Scientist: This site on a family I36 peptidase inhibitor from Micromonospora noduli mixes acidic side chains with aromatic rings and exposed backbone. How does an antibody cover such a surface while giving its polar groups partners to replace water?

The target is: MFMVTPAQATTAYGCAYPGICYYQYHESWVGHDPDARYVDTYYQRLSSSAYDPNYVYNSRNDDGVLLYAAIDGGGSRTFCLFPNQYYRVTGETVYAMDIKDAPNCAY

The starting Fv is: VH: EVQLVQSGAEVKKPGESLRISCKGSGYTFTDHYIEWVRQMPGKGLEWMGDIDTEAGSATYSPSFQGHVTISADKSISTAYLQWSSLKASDTAMYYCARGGPKGKSKFDYWGQGTLVTVSS VL: DIVMTQTPLSLPVTPGEPASISCKSSQSLFRAKTGKNYLTWYLQKPGQSPQLLIYWASKRYSGVPDRFSGSGSGTDFTLKISRVEAEDVGVYYCQNHLHEPPTFGQGTKLEIK

Folding the sequences together gives this model.
């Protein structure tokens, strides 16, 4: 009888559940090797290893993450990244986050 | 023996569609990205985009976004580069290359190239 | 886009003599998490596909002769050939592999004079 050690479950984009993962570089994204991972469910500014990412991935199943962005040229916005979605950041700088209870960030 | 074998040379007219292929063998196809590189006659190398062959998701250079489509069929270990409407300026040699595992920092095996000629 | 600037663009060399090619990037290629510089060198011999020489700025790819060496960090990188041989003729390209898009330098044509 052949015994197979269970492989570690494949995590999308190298982001282990229940993290929100940040990819500052092309190499980070294509390598599935996030530069930062966050699990805490409160507002926080991104560390220097997460700040101004090229990509953000939400590995959570039931929780959205609010992302806070400064728009190139001026202004700002806040938007929700839904569970199991990624976002390619262009034309703006994501600088803060807040994991919410609802998948649409309503609460 | 890792190999990337590309489809043969094409002669097309402006406005025609085209799909060229890159078949990988000698390795687990879904463990590596496939990269596409253009070389215009007498010019240098230009990165066009790549594809996560497991997930099927593509990333494009801004110069090529909306101009070409990159796709893959992992059941036959083949990646594709396609145009819905060719232009004369698409005349070039097109290479596919294998990215490192999980897309790491090197294009270690290259296809032989596909020459595409687009002329009226 | 990150700009990769190679010098010289044309490099005539006498066989047996050293050669040196510079590559400068408009942004740092150093990634602190890994401690690596994501600069790659390729050679395209006449009529052939490109072939990988050096990755991570200084690591020789398997089968590449040790007369090829890479160095540098941050924004400034160098490829050196300690003793040029006739088979080294072709166009050398550096590539940024850290930033999107992973752009190539414009190439350096190495010729025997």
């Amino acid at each position: 009888m052949f015994m197979v050690t269970p492989a570690q479950a494949t995590t999308a984009y190298g982001c282990a559940y229940p993290g929100i993962c940040y990819y500052q570089y092309h190499e980070s994204w294509v390598g599935h090797d996030p530069d930062a991972r966050y699990v805490d469910t409160y507002y926080q500014r991104l560390s220097s290893s997460a700040y101004d990412p090229n990509y953000v991935y939400n590995s959570r199943n039931d929780d959205g993450v609010l992302l806070y962005a400064a728009i190139d040229g001026g202004g700002s916005r806040t938007f929700c990244l839904f569970p199991n979605q990624y976002y390619r950041v262009t034309g703006e700088t994501v600088y803060a986050m807040d994991i919410k209870d609802a998948p649409n960030c309503a609460y | 023996e890792v190999q990337l074998v590309q489809s043969g040379a094409e002669v097309k007219k402006p406005g025609e569609s085209l799909r060229i292929s890159c078949k990988g063998s000698g390795y687990t196809f879904t463990d590596h990205y496939i990269e596409w590189v253009r070389q215009m006659p007498g010019k240098g190398l230009e990165w066009m985009g790549d594809i996560d062959t497991e997930a099927g998701s593509a990333t494009y250079s801004p110069s090529f976004q909306g101009h070409v489509t990159i796709s893959a069929d992992k059941s036959i270990s083949t990646a594709y580069l396609q145009w819905s409407s060719l232009k004369a300026s698409d005349t070039a040699m097109y290479y596919c290359a294998r990215g490192g595992p999980k897309g790491k920092s090197k294009f270690d095996y290259w296809g032989q190239g596909t020459l595409v000629t687009v002329s009226s | 886009d990150i700009v990769m600037t190679q010098t010289p663009l044309s490099l005539p060399v006498t066989p047996g003599e050293p050669a040196s090619i510079s590559c400068k990037s408009s942004q740092s290629l150093f990634r602190a998490k890994t401690g690596k510089n994501y600069l790659t060198w390729y050679l395209q011999k006449p009529g052939q596909s490109p072939q990988l020489l050096i990755y991570w700025a200084s690591k020789r790819y398997s089968g590449v002769p040790d007369r090829f060496s890479g160095s540098g960090s941050g924004t400034d990188f160098t490829l050196k050939i300690s003793r040029v041989e006739a088979e080294d003729v072709g166009v050398y390209y550096c590539q940024n592999h850290l930033h999107e898009p992973p752009t190539f330098g414009q190439g350096t044509k190495l010729e025997i004079k």

Colleague: All the structures and binding effects here come from computation, not measurement. With each chain numbered sequentially, VL meets target Y25, the helical residues H26 to S28, and the strand residues D33, D35 and R88. VH lies against target V30, G31 and H32.

Scientist: What happens with VL T34P and Y38F, both in CDR-L1?

Colleague: Predicted affinity falls sharply. VL T34 only grazes target D33, while VL Y38 rests against target E27. Proline restricts the backbone and phenylalanine lacks the hydroxyl, but the variant has no reliable bound structure to show which matters.

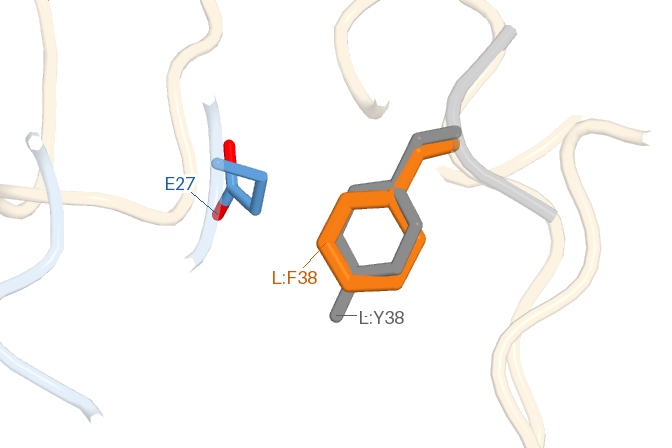
VL Y38F is overlaid on the earlier pose near target E27, with the old side chain gray, the new one orange and the target blue. In every panel, a dashed line is a polar contact in that particular model; the text counts only contacts that most of the models share.

Scientist: And VL L98W with P102Q, in CDR-L3?

Colleague: That variant scores far below the starting design. VL L98 lies against target Y25 and hydrogen-bonds, backbone to backbone, with H26 and E27, while VL P102 touches target H26. No dependable pose emerges; added bulk or a looser loop may spoil the backbone pairing.

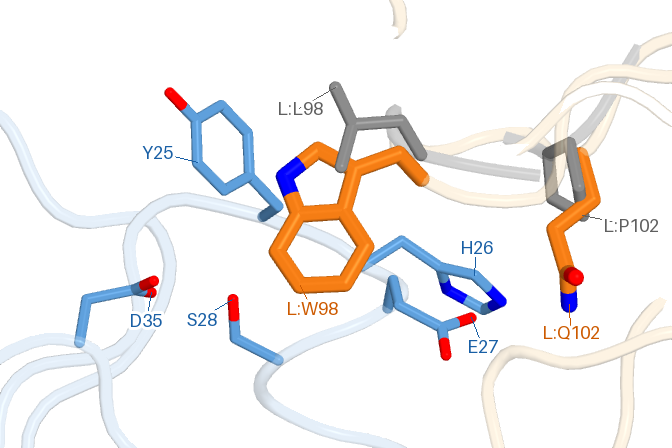
VL L98W and P102Q are overlaid on the earlier pose near target Y25, H26 and E27.

Scientist: What about VH D52G with VL Y38F?

Colleague: The calculation strongly disfavors the pair. Glycine removes the CDR-H2 carboxylate that hydrogen-bonds to target H32, and phenylalanine again puts a less polar ring beside target E27. The new contacts are uncertain, and neither mutation can be blamed alone.

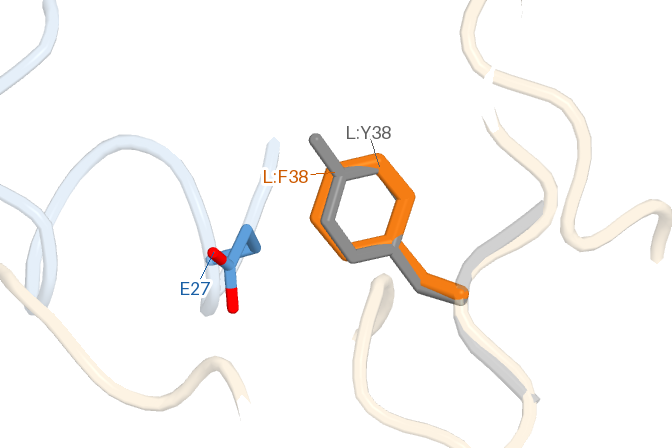
VL Y38F is placed on the earlier pose beside target E27.

Scientist: Suppose VH K102S comes with VL E100N.

Colleague: This is expected to be a much weaker binder. VH K102, in CDR-H3, touches target G31 and pairs with its backbone. VL E100, in CDR-L3, touches target H26, hydrogen-bonds to Y55 and forms a salt bridge with R88. Neutral asparagine cannot keep that bridge, a plausible cost, though the variant cannot be placed reliably.

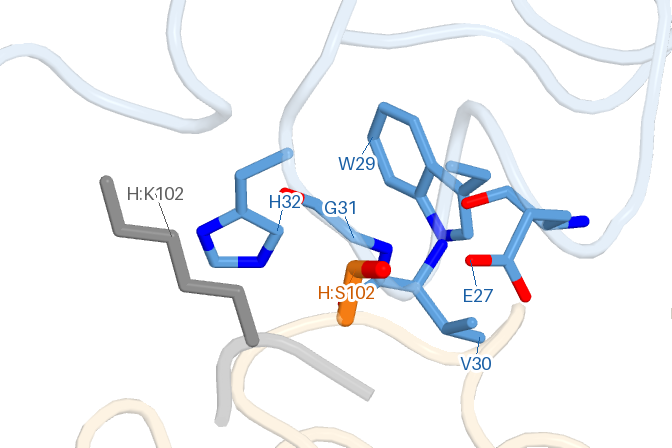
VH K102S is overlaid on the earlier pose near target V30, G31 and H32.

Scientist: How does VL R31K do on its own?

Colleague: It is predicted to destabilize the complex greatly. This CDR-L1 arginine lies against target Y25 and S28, forms salt bridges with D33 and D35, and hydrogen-bonds to the D33 backbone. Lysine keeps the charge yet gives no trustworthy pose, suggesting that the site needs the flat guanidinium group and its spread of hydrogen-bond donors.

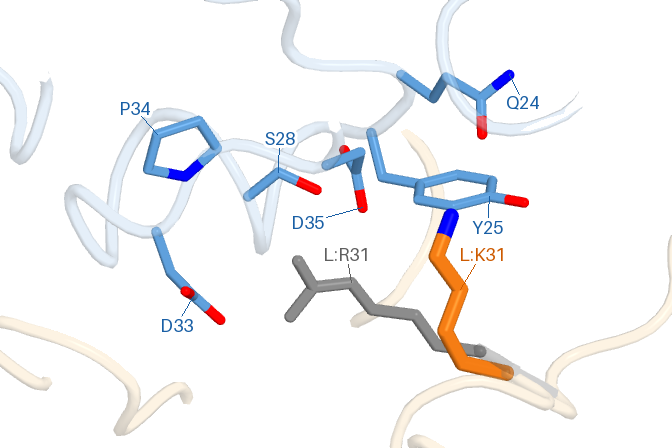
VL R31K is set on the earlier pose among target Y25, S28, D33 and D35.

Scientist: What do VH Y33D and VL P102E do together?

Colleague: Predicted affinity falls steeply. VH Y33, in CDR-H1, covers target V30 and hydrogen-bonds to H32, and VL P102 sits against target H26. The new arrangement is unresolved, but replacing these rings with carboxylates probably sacrifices packing and adds repulsion near an acidic surface.

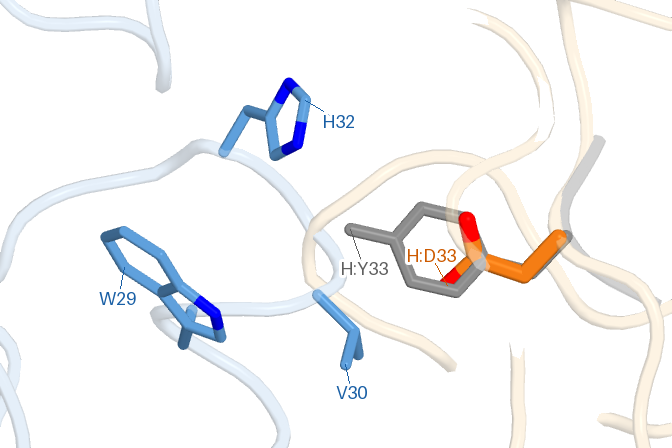
VH Y33D is overlaid on the earlier pose near target W29, V30 and H32.

Scientist: And VH G103Y with VL R31Y?

Colleague: The pair scores far below the start, which remains the best design so far. VH G103, in CDR-H3, only brushes target E27 and V30. Tyrosine at VL 31 cannot form salt bridges with target D33 and D35, a likely contributor, although no credible pose confirms it.

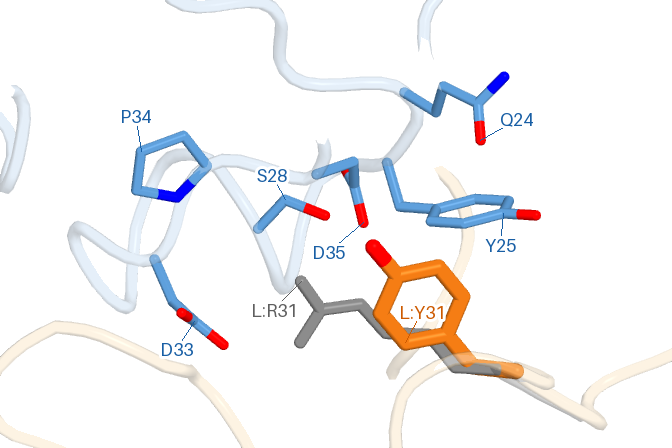
VL R31Y is placed on the earlier pose near target Y25, D33 and D35.

Scientist: What comes of VH G99L with VL F30L?

Colleague: Predicted affinity rises sharply, and both mutations are carried forward. Neither original residue has a steady target contact. The new VH leucine, in CDR-H3, packs against target V30, while VL L30, in CDR-L1, still makes no lasting contact. The backbone hydrogen bonds from VH K102 to target G31 and from VH S105 to target E27 disappear. Burying the nonpolar valine may outweigh those losses, but the VL mutation could also contribute.

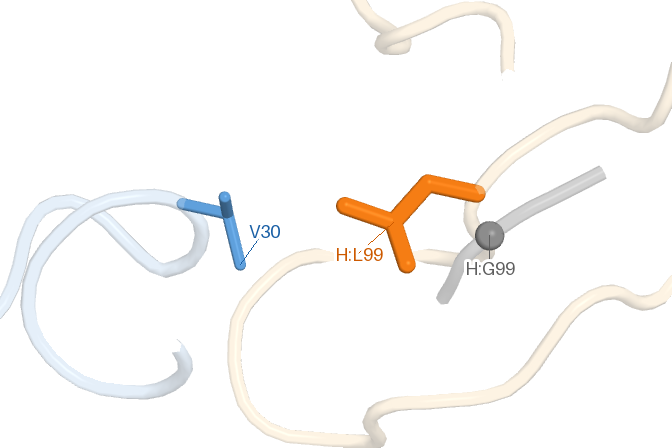
VH G99L is shown with target V30.

Scientist: On that background, what about VH S57K and VL P102F?

Colleague: They are heavily disfavored by the calculation. VH S57, in CDR-H2, fits against target Y86, as VL P102 does against target H26. Both replacements are larger, so crowding is possible, though there is no reliable pose to check.

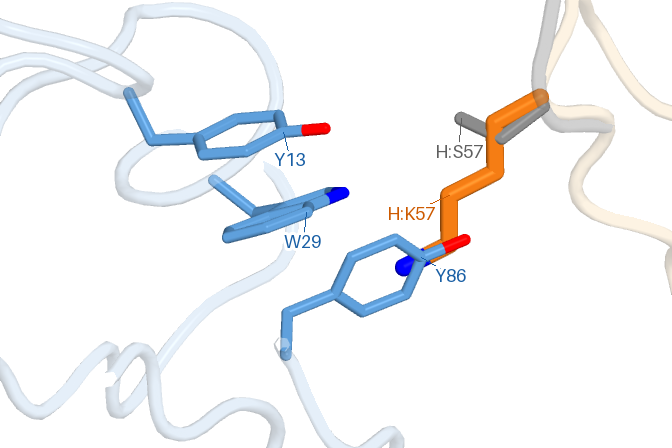
VH S57K is overlaid on the earlier pose near target Y13, W29 and Y86.

Scientist: What does VL R31Y do by itself?

Colleague: It scores far below the best design so far. Arginine here also hydrogen-bonds to target S28, besides engaging D33 and D35. Tyrosine leaves the binding geometry uncertain, and I infer that a neutral ring cannot replace this charged network.

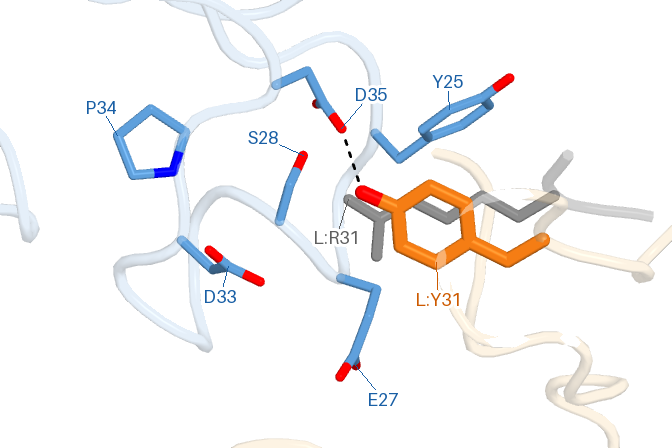
VL R31Y is shown with target Y25, S28, D33 and D35.

Scientist: And VL R31W combined with VL E100I?

Colleague: A much weaker binder is expected. Tryptophan lies against target Y25, E27 and S28, and isoleucine against target Y25, H26, N54 and Y55. However, the original side chains' salt bridges and hydrogen bonds are gone, the pose shifts, and VL L98 loses its backbone bond to target E27. Nonpolar contact apparently does not repay the lost polar pairing.

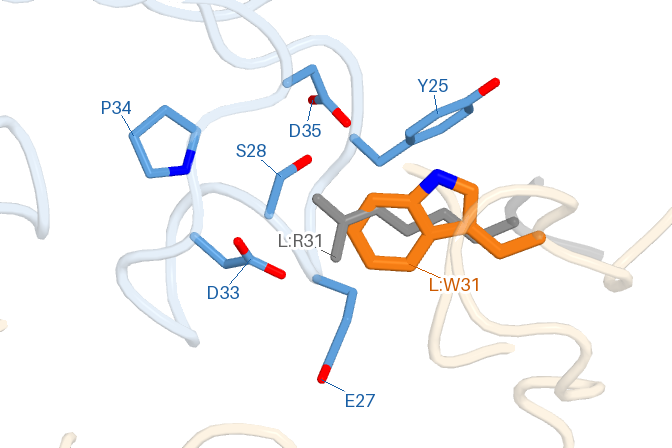
VL R31W is shown with target Y25, E27, S28 and D33.

Scientist: How does VH S105G, in CDR-H3, fare?

Colleague: It is predicted to stabilize the complex greatly, giving a new best design so far. Serine hydrogen-bonds to target E27, whereas glycine hardly reaches it. Meanwhile, VH framework residue W47 and VL H97 gain packing against target H26. Perhaps removing the side chain lets the helix settle better, and that is worth more than a hydrogen bond that water could also supply.

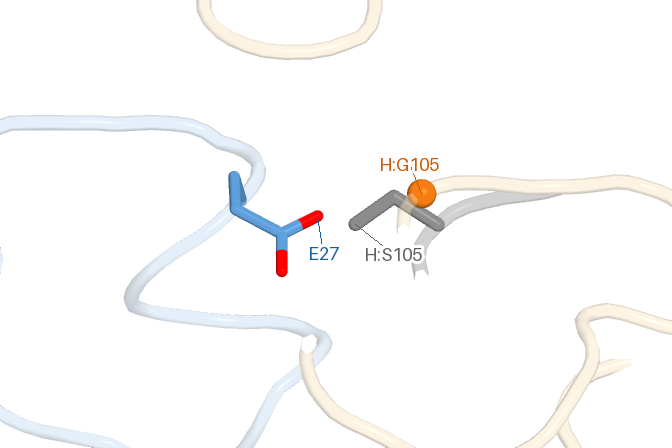
VH S105G is shown beside target E27.

Scientist: What about VH K106Y and F107Y, further along that loop?

Colleague: The calculation favors them, and both are kept. Neither position holds a steady target contact before or after, so contacts do not explain the gain. An effect on loop shape is only a guess.

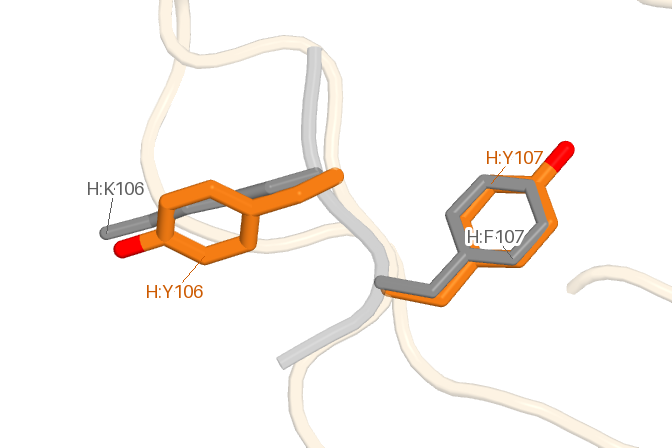
VH K106Y and F107Y are shown, with no target residue near enough to draw.

Scientist: Suppose VH S57G is paired with VL L98P.

Colleague: Predicted affinity falls a long way. Glycine removes the side chain beside target Y86. Proline replaces the leucine against target Y25 and constrains a backbone that pairs with target H26 and E27. Either could hurt, and the new contacts cannot be assigned with confidence.

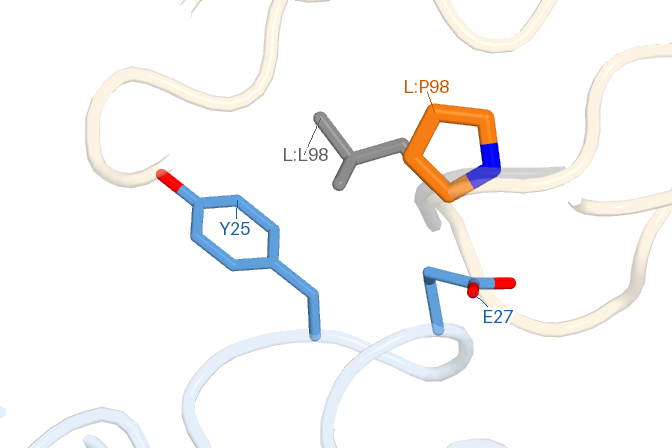
VL L98P is shown with target Y25 and E27.

Scientist: What is the effect of VH G103N?

Colleague: Predicted affinity is essentially unchanged, so glycine stays. It skims target E27 and G31, whereas asparagine reaches target D33, but VL H97 loses its packing against target H26. The gain and loss may cancel.

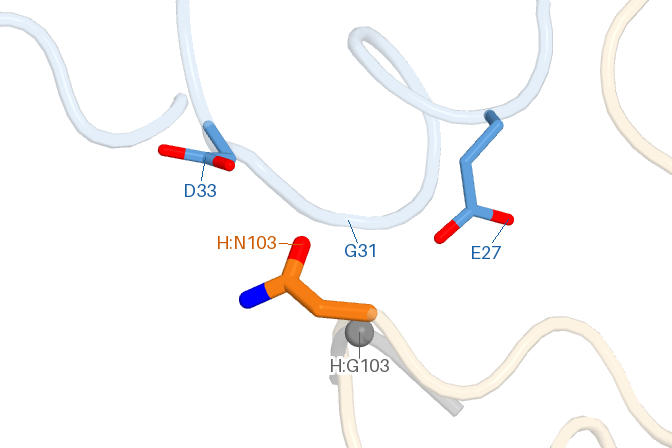
VH G103N is shown with target E27, G31 and D33.

Scientist: And VH K102D?

Colleague: That variant is expected to be a weaker binder. Lysine lies along target G31 and H32, while the shorter aspartate scarcely meets G31. Lost packing is a likely reason, and a negative charge may also suit this acidic neighborhood poorly.

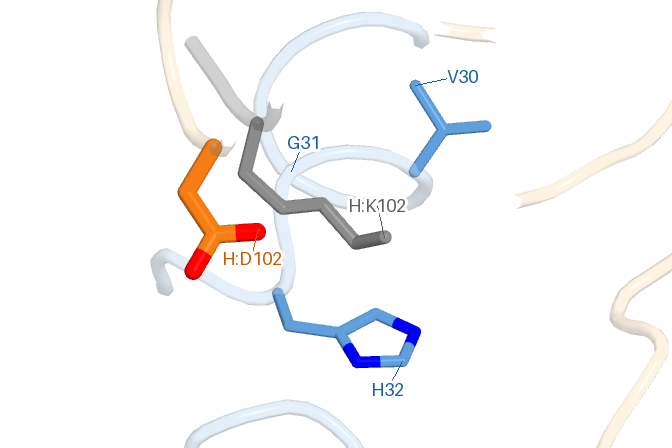
VH K102D is shown with target V30, G31 and H32.

Scientist: How about VH G103Y with VH G105S?

Colleague: It scores below the best design so far. Tyrosine finds no steady partner where glycine brushed the target, and serine restores the hydrogen bond to target E27. The result fits the earlier preference for glycine at VH 105, although the tyrosine may share the cost.

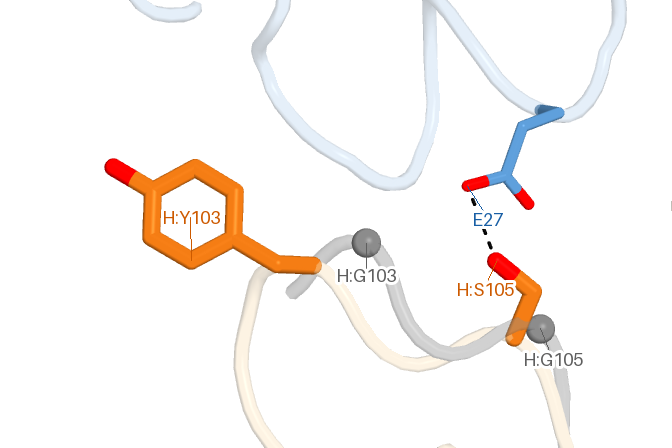
VH G103Y and G105S are shown near target E27.

Scientist: What happens with VL R31I and P102Q?

Colleague: They are predicted to destabilize the complex severely. Isoleucine offers no charge to target D33 and D35, and glutamine replaces the compact proline against target H26. No convincing pose results, and the two effects cannot be separated.

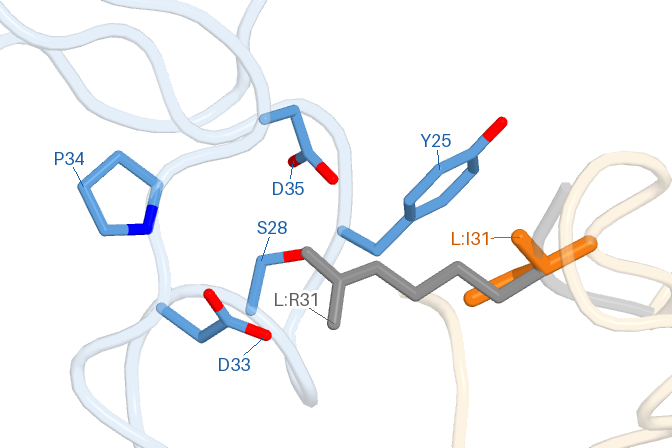
VL R31I is shown with target Y25, S28, D33 and D35.

Scientist: Which design comes out best overall?

Colleague: The one carrying VH G99L, S105G, K106Y and F107Y with VL F30L. It is expected to be a much stronger binder than the start, and its interface is modelled with confidence.

Its sequence is: VH: EVQLVQSGAEVKKPGESLRISCKGSGYTFTDHYIEWVRQMPGKGLEWMGDIDTEAGSATYSPSFQGHVTISADKSISTAYLQWSSLKASDTAMYYCARLGPKGKGYYDYWGQGTLVTVSS VL: DIVMTQTPLSLPVTPGEPASISCKSSQSLLRAKTGKNYLTWYLQKPGQSPQLLIYWASKRYSGVPDRFSGSGSGTDFTLKISRVEAEDVGVYYCQNHLHEPPTFGQGTKLEIK

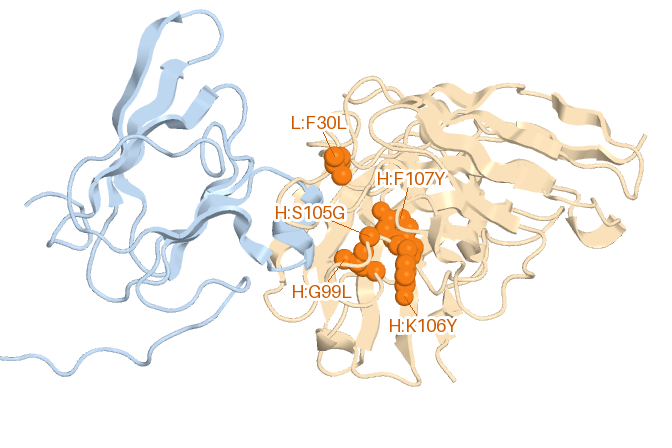
The whole final complex is shown with the target pale blue, the binder pale orange and the side chains that differ from the start as orange spheres.

Scientist: So what does this target want from a binder?

Colleague: In VL, the predictions favor precise polar pairing. The clearest case is arginine at VL 31, facing target D33 and D35, where even lysine is disfavored. The best design also keeps glutamate at VL 100 for target R88 and Y55, tyrosine at VL 38 beside target E27, and VL L98 and P102 around target Y25 to E27, although the evidence for these comes from paired mutations.

In VH, the predictions favor a close fit: glycine at 105, lysine over aspartate at 102, and probably leucine at 99 and tyrosine at 33 against target V30. Tyrosines at VH 106 and 107 are favored as a pair without steady target contact. The calculations argue against trading salt bridges for hydrophobic bulk, disturbing the CDR-L3 stretch that pairs with the target backbone, or keeping a hydrogen bond at the apparent expense of packing around target H26.